How can a small protein cover exposed hydrophobic side chains while also satisfying the positive charges and polar groups around them? That is the problem posed by this mostly helical site on RNA polymerase subunit sigma-24 from an unclassified Elusimicrobiota bacterium.

Target sequence: MDFAELYDRYFDKVYNYVRYHVRLAAEADDVTGRIFEAALRGYETYDQARGPAQGWLFGIARNAVADWARGRNRRGEVSLDDAPEPADRDPRPPDALERKEERARLLDAIAGLDERSRDIIALKFSSGMNNREIAGLTGLGESNVGIIIFRAVKRMQADLEGGKI

Starting minibinder: MKSAKELLKILDEVIDAFIDFADEFDKMEKSKDMDEEEKKIIKEIRKEFDEVNEILMKLYEKLEKLL

The binder meets the site with two helices. It has 67 residues, so every residue numbered above 100 here belongs to the target. All structures and binding outcomes are computational estimates, and none has been measured. Each variant is built on and compared with the working design, meaning the best so far.

On the binder's first helix, Ile15 rests against target Ile147 and Arg151; on its second, Glu61 lies against Phe150. Do I15A and E61K make a stronger binder, a weaker binder, or no change?

Prediction: A much weaker binder, with no reliable bound structure. Alanine may leave Ile147 less covered, while lysine adds positive charge near a basic surface.

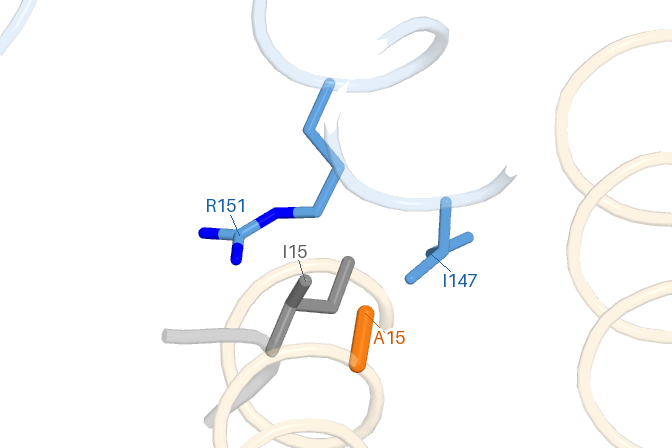
I15A beside Ile147 and Arg151, with the old side chain gray, the new one orange and target residues blue. Each close-up shows one of several predicted models, with close polar atoms joined by dashes; the text follows the consensus of the predictions, so the two can differ.

Met57 covers Ile147 and Phe150, while Glu64 lies along Lys154 and forms a salt bridge with it. Is it true that M57E with E64D would impair recognition?

Prediction: True. Glu57 keeps both neighbors, but Asp64 loses steady contact, probably because it is shorter. Asp16 trades packing against Arg151 for a salt bridge to Arg155. The lost Lys154 pairing and a charge beside hydrophobic residues could both be costly.

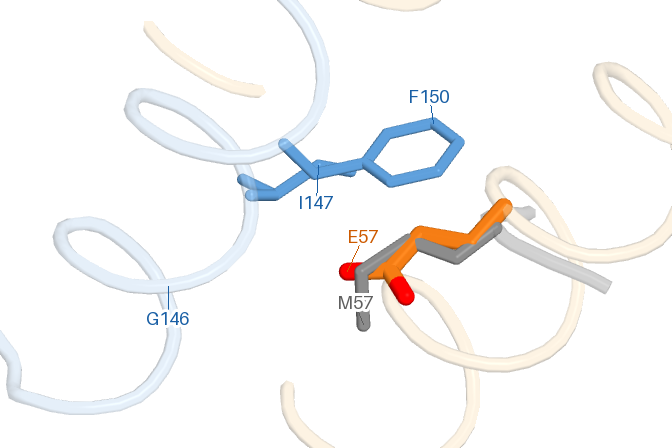
M57E with target Gly146, Ile147 and Phe150.

Ile19 sits against Ile147 and Ile148, and Asp50 touches and hydrogen-bonds to Ser143. Are I19L and D50Q expected to increase affinity?

Prediction: No, a decrease is expected, and the binder's placement becomes uncertain. Leucine branches differently and glutamine is longer than aspartate, so either might upset a close fit.

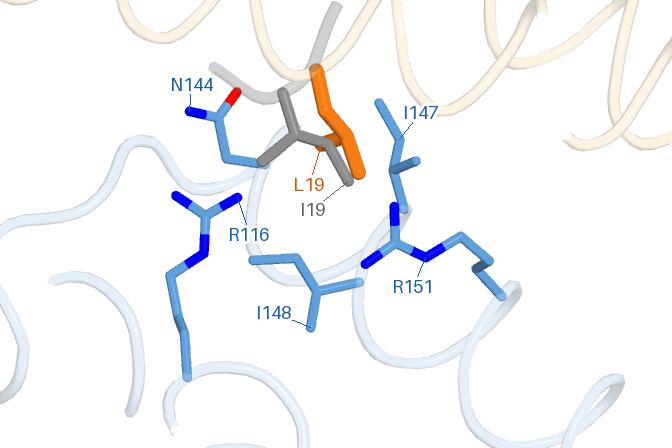
I19L among target Ile147, Ile148 and Arg151.

D50S shortens that same partner of Ser143, and M57K replaces the methionine over Ile147 and Phe150. Is the result stronger, weaker or unchanged?

Prediction: About unchanged. Ser50 only grazes Ser143, and the Ile15–Arg151 and Leu56–Ile147 contacts lapse. Lys57 retains both hydrophobic neighbors, suggesting that its long carbon chain can stand in for methionine.

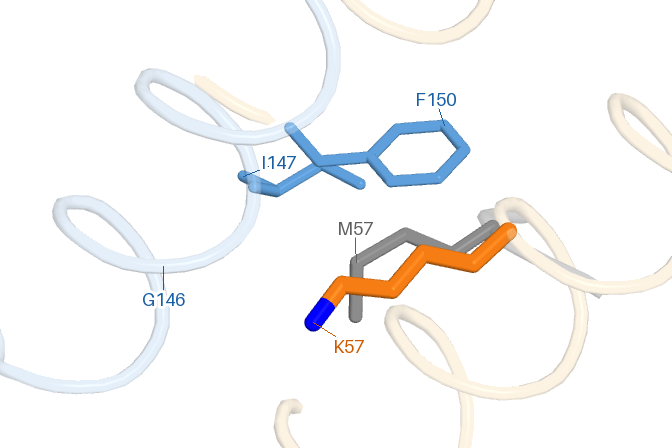
M57K with target Gly146, Ile147 and Phe150.

M57F puts a ring in place of the methionine at Ile147 and Phe150, and E64G removes the acid paired with Lys154. Would recognition suffer?

Prediction: Yes, severely, and no dependable complex emerges. The rigid ring may fit poorly, while glycine gives up the salt bridge and tends to loosen helices.

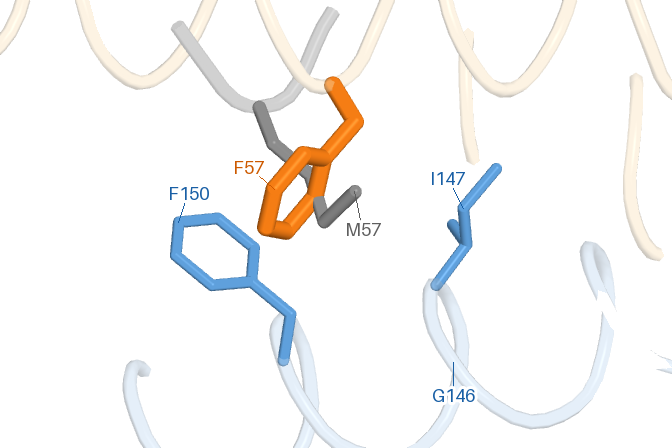
M57F with target Gly146, Ile147 and Phe150.

Lys58 has no steady target contact, whereas Glu61 touches Phe150. Should K58E with E61N raise affinity?

Prediction: No, little change is expected. Glu58 stays out of contact, and Asn61 keeps Phe150 while adding a hydrogen bond to Lys154. Losing the Asp12–Arg151 salt bridge and Leu56–Ile147 contact may offset that gain.

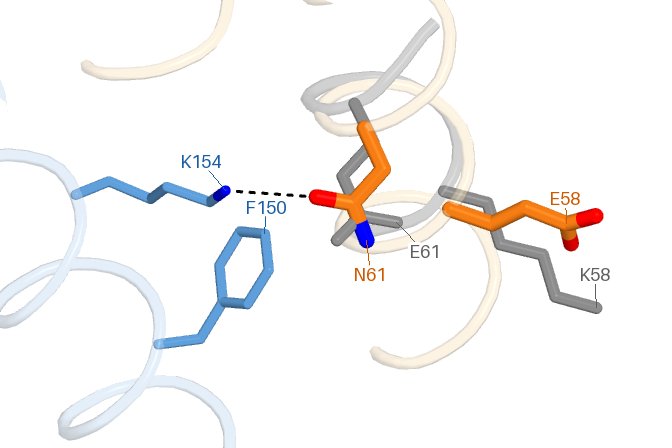
E61N and K58E with target Phe150 and Lys154.

In the second helix, Asn53 meets Ile147 and Glu54 has no regular partner on the target. Where do N53S and E54K together belong: stronger, weaker or unchanged?

Prediction: Stronger. Ser53 still meets Ile147, and Lys54 makes no steady contact. Ile15 shifts from Ile147 to Phe150, Ile19 reaches Arg151 and Asp16 pairs with Arg155, while the Asp12–Arg151 bridge and Leu56–Ile147 contact disappear. The smaller serine may let the helices settle differently, though neither edit is tested alone. Both enter the working design.

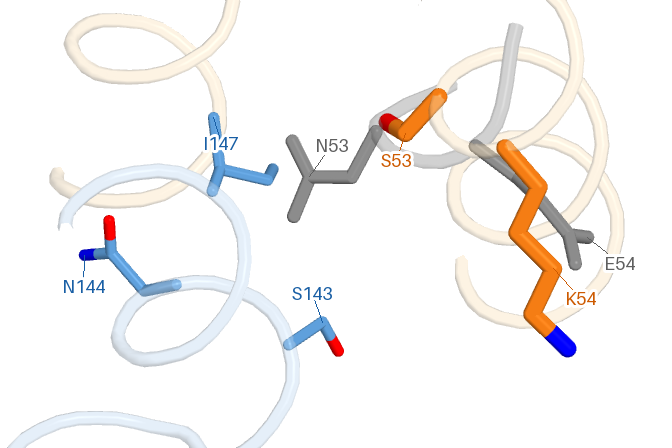
N53S and E54K with target Ser143, Asn144 and Ile147.

Asp23 forms a salt bridge with Arg116 and a hydrogen bond with Asn144; Tyr60 leans on Phe150 and Lys154. Is it true that D23T with Y60H would impair recognition?

Prediction: Not true; recognition improves. Thr23 hydrogen-bonds to both partners, and His60 keeps the tyrosine's neighbors. Ile15 moves from Phe150 back to Ile147, joined by Phe18. Asp12 exchanges its Arg155 bridge for packing against Arg151, and Lys30 loses a hydrogen bond to the Gly139 backbone. Better burial of Ile147 may explain the gain. Both edits are carried forward.

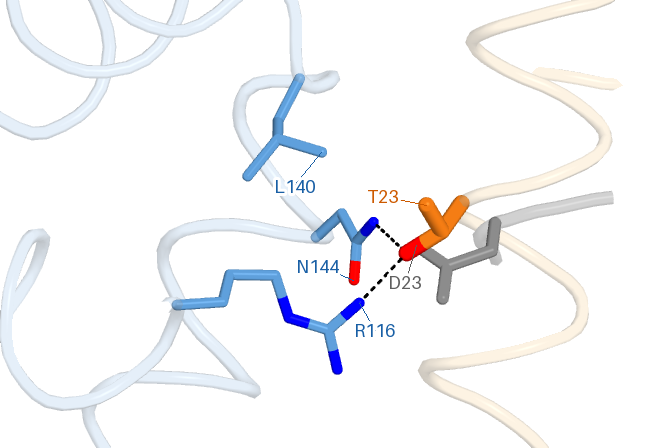
D23T with target Arg116, Leu140 and Asn144.

Ala22 nestles against Asn144, and Met57 still spans Ile147 and Phe150. Are A22G and M57K expected to increase affinity?

Prediction: No, a large decrease is expected, with no trustworthy binding arrangement. M57K is tolerated in an earlier pairing, so suspicion falls on glycine, which removes a methyl group and may destabilize the helix. The background has changed, however, leaving that uncertain.

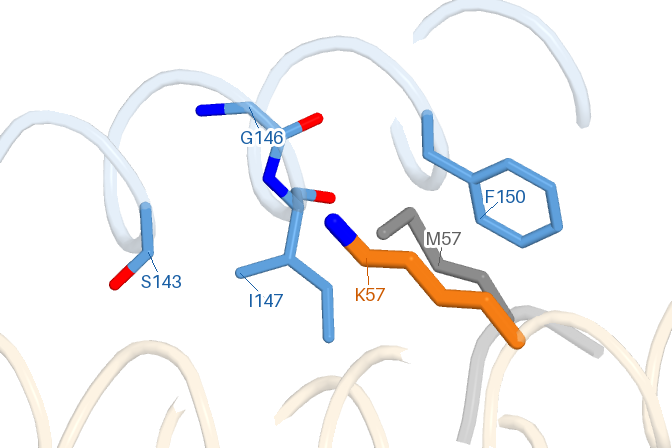
M57K laid onto the earlier design's pose, near target Ile147 and Phe150.

Asp12 lies against Arg151, and in the current working design Leu56 touches Ile147. Do D12W and L56W strengthen binding, weaken it, or leave it alone?

Prediction: They weaken it greatly. Trp12 merely brushes Lys154, and Trp56 finds no steady partner. Phe49 reaches Ile147, but Ile15 leaves it and the Asp20–Arg116 salt bridge breaks. The bulky rings seem to disturb the fit while contributing little themselves.

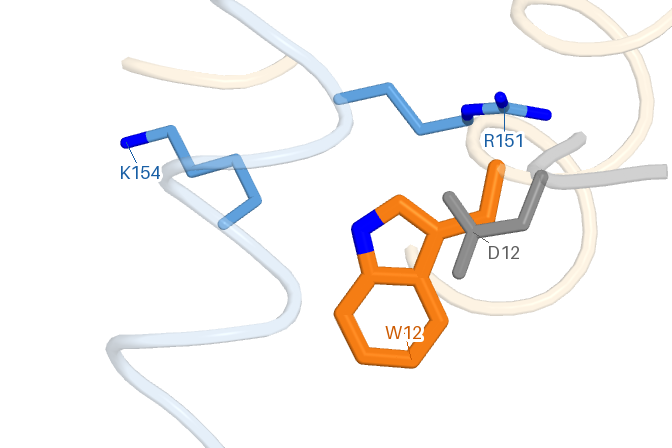
D12W with target Arg151 and Lys154.

Ile19 now contacts Ile147, Ile148 and Arg151, while Glu64 pairs with Lys154. Would I19T with E64R impair recognition?

Prediction: Yes, greatly; the binder cannot be placed reliably. Threonine offers less hydrophobic surface, and arginine probably turns attraction to Lys154 into repulsion.

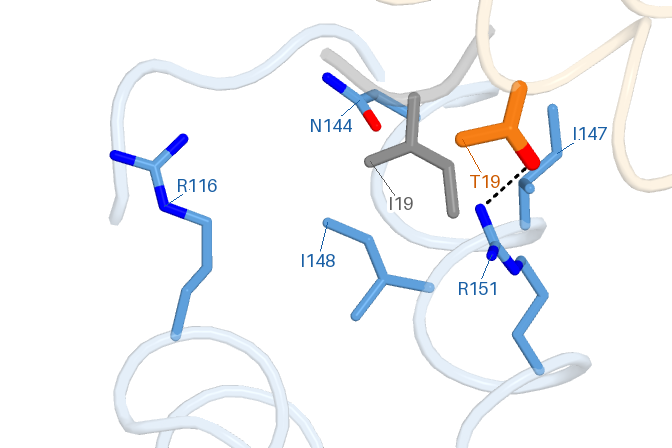
I19T among target Ile147, Ile148 and Arg151.

Asp16 forms salt bridges with Arg151 and Arg155, and Leu56 borders Ile147. Should affinity rise with D16P and L56A?

Prediction: No, a steep fall is expected, and the bound geometry is unresolved. Proline removes the charge and may distort the first helix, while alanine has less reach toward Ile147.

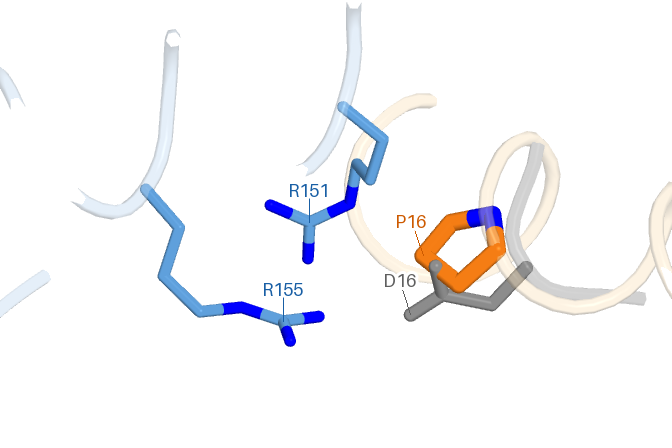
D16P laid onto the earlier design's pose, near target Arg151 and Arg155.

Lys5 makes no lasting target contact, and Ala22 touches Asn144. Is a variant with K5Y and A22L stronger, weaker or unchanged?

Prediction: Essentially unchanged. Tyr5 remains unengaged, and Leu22 still meets Asn144, suggesting room for a larger side chain. Lys30 regains its hydrogen bond to Gly139, while the Asp20–Arg116 bridge and Ser53–Ile147 contact are lost.

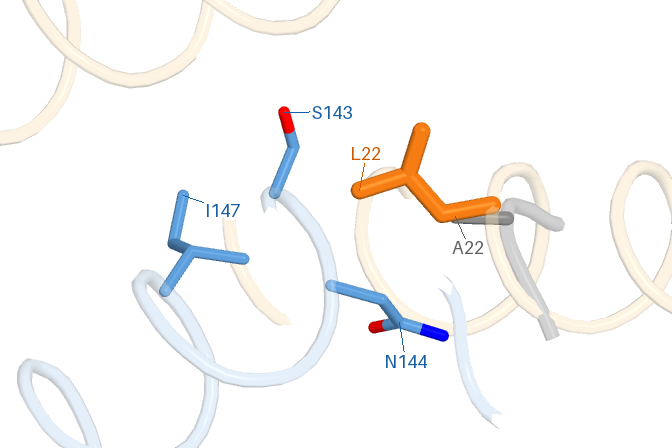
A22L with target Ser143, Asn144 and Ile147.

I19Y replaces the isoleucine against Ile147, Ile148 and Arg151, and M57P the methionine against Ile147 and Phe150. Is it true that recognition would suffer?

Prediction: True, by a wide margin, with no convincing complex. Tyrosine may crowd the center of the interface, and proline, lacking a backbone amide hydrogen, may kink the second helix.

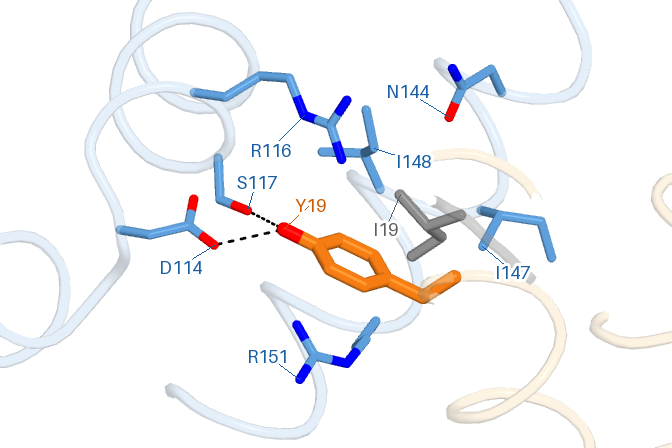
I19Y among target Arg116, Ile147, Ile148 and Arg151.

Asp50 touches and hydrogen-bonds to Ser143, while His60 contacts Phe150 and Lys154. Are D50N and H60Q expected to increase affinity?

Prediction: No, a large decrease is expected. Asn50 keeps only the hydrogen bond, Gln60 keeps only Phe150, and Asp12 switches from packing to a salt bridge with Arg151. A flat ring may suit position 60 better, but these modest changes do not fully explain the drop.

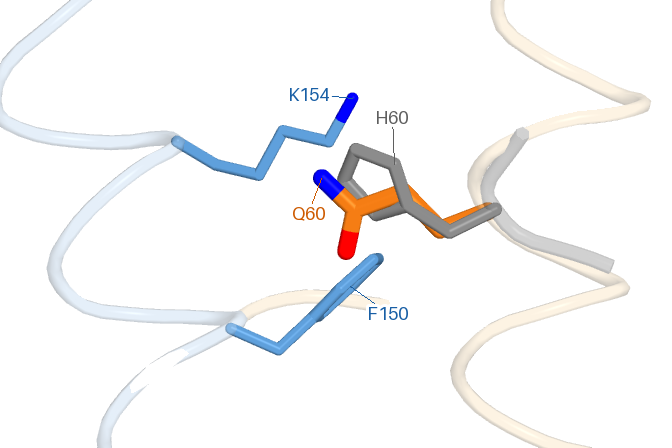
H60Q with target Phe150 and Lys154.

I19L reshapes the side chain against Ile147, Ile148 and Arg151, and E64Q neutralizes the partner of Lys154. Stronger binder, weaker binder, or no change?

Prediction: A much weaker binder, whose position on the target is uncertain. Both edits roughly preserve size, which suggests that branching at 19, charge at 64, or both matter.

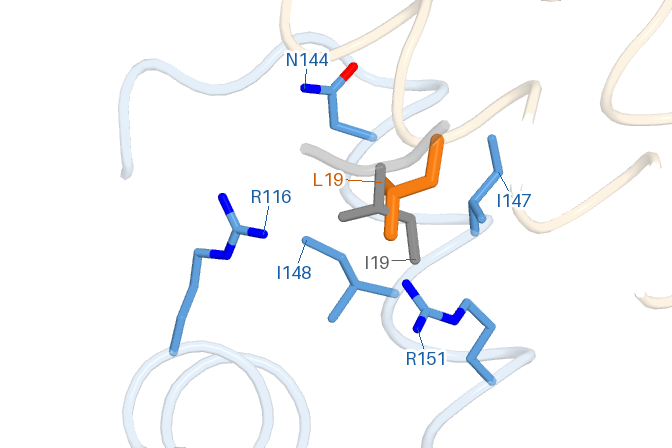
I19L with target Asn144, Ile147, Ile148 and Arg151.

Asp26 rests on Leu140 in a target loop and hydrogen-bonds to Asn144 and the Gly141 backbone; Lys5 has no steady partner. Would K5Y with D26N impair recognition?

Prediction: Yes, sharply. Tyr5 remains unengaged. Asn26 keeps Leu140 but bonds to the Gly139 backbone instead, and Asn144 also loses its Ala22 contact and Thr23 hydrogen bond. Since K5Y is tolerated alongside A22L, the likelier cause is D26N, which swaps a hydrogen-bond acceptor for a donor.

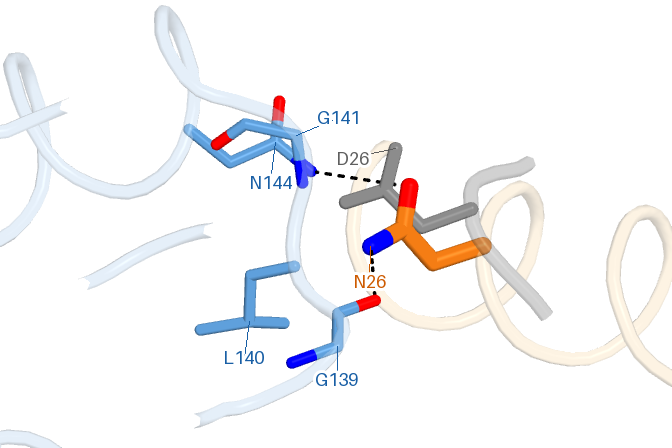
D26N with target Gly139, Leu140, Gly141 and Asn144.

Asp50 hydrogen-bonds to Ser143, and Ser53 sits beside Ile147. Should D50A with S53A raise affinity?

Prediction: No, a large loss is expected, without a credible bound structure. Serine is tolerated at 50 in an earlier variant, so removing the polar groups from both positions may be the trouble.

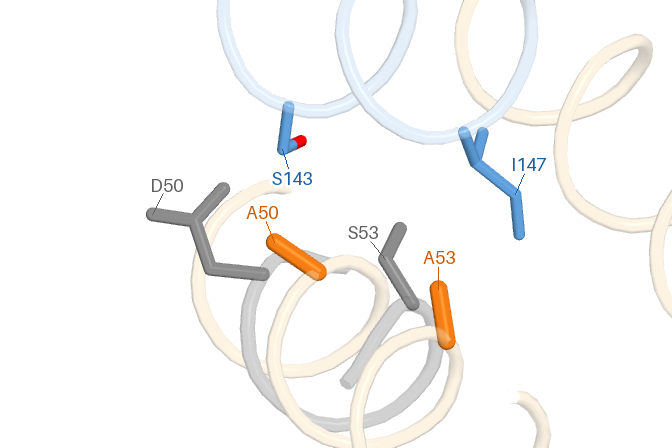
D50A and S53A laid onto the earlier design's pose, near target Ser143 and Ile147.

Ala22 contacts Asn144, and Arg46 only skims Gly141. Do A22H and R46T give a stronger binder, a weaker binder, or no change?

Prediction: A stronger binder. His22 stays against Asn144 and adds hydrogen bonds to its backbone and to Ser143, while Thr46 has no steady contact. Histidine plausibly fills the space while satisfying polar groups, though removing a positive charge near this basic site may also help. Both edits are kept.

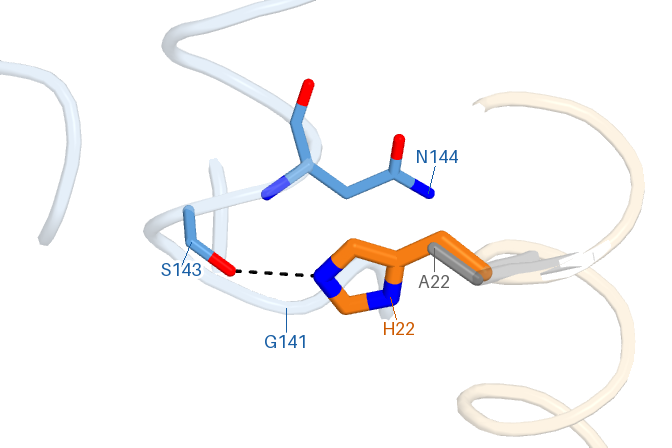
A22H with target Gly141, Ser143 and Asn144.

This variant is the best overall, carrying N53S, E54K, D23T, Y60H, A22H and R46T. It is predicted to bind far better than the starting design, with a confidently modelled interface.

Final sequence: MKSAKELLKILDEVIDAFIDFHTEFDKMEKSKDMDEEEKKIIKEITKEFDEVSKILMKLHEKLEKLL

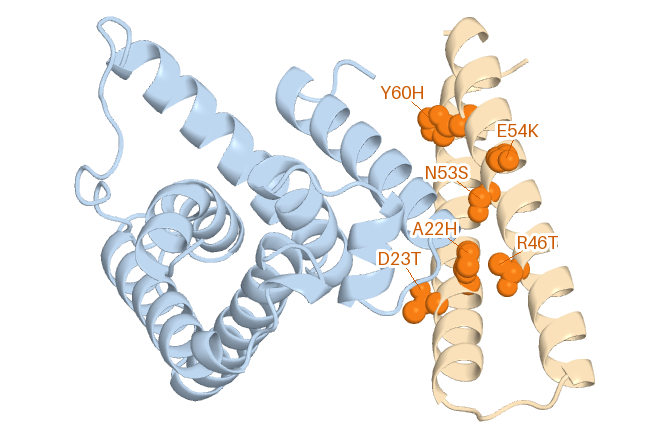
The final complex, with the target pale blue, the binder pale orange and side chains that differ from the start as orange spheres.

What, then, does this target want from a binder? Because the edits come in pairs, the preferences of single positions are inferences. The predictions favor hydrophobic cover for target Ile147, Ile148 and Phe150, supplied by binder Ile15, Phe18, Ile19, Leu56 and Met57, with a small serine at 53 and a histidine ring at 60. Around that center they favor acids facing the target's positive charges: Asp16 at Arg151 and Arg155, Asp20 at Arg116, and a full-length glutamate at 64 for Lys154. Near Ser143, Asn144 and the adjoining loop, they favor hydrogen bonding from His22, Thr23 and Asp26, with a short polar residue such as aspartate at 50.

The predictions disfavor glycine or proline within the contacting helices, and paired tryptophans at 12 and 56. Every variant that alters Ile19, Asp26 or Glu64 is also predicted to bind more weakly, even when the replacement looks chemically similar.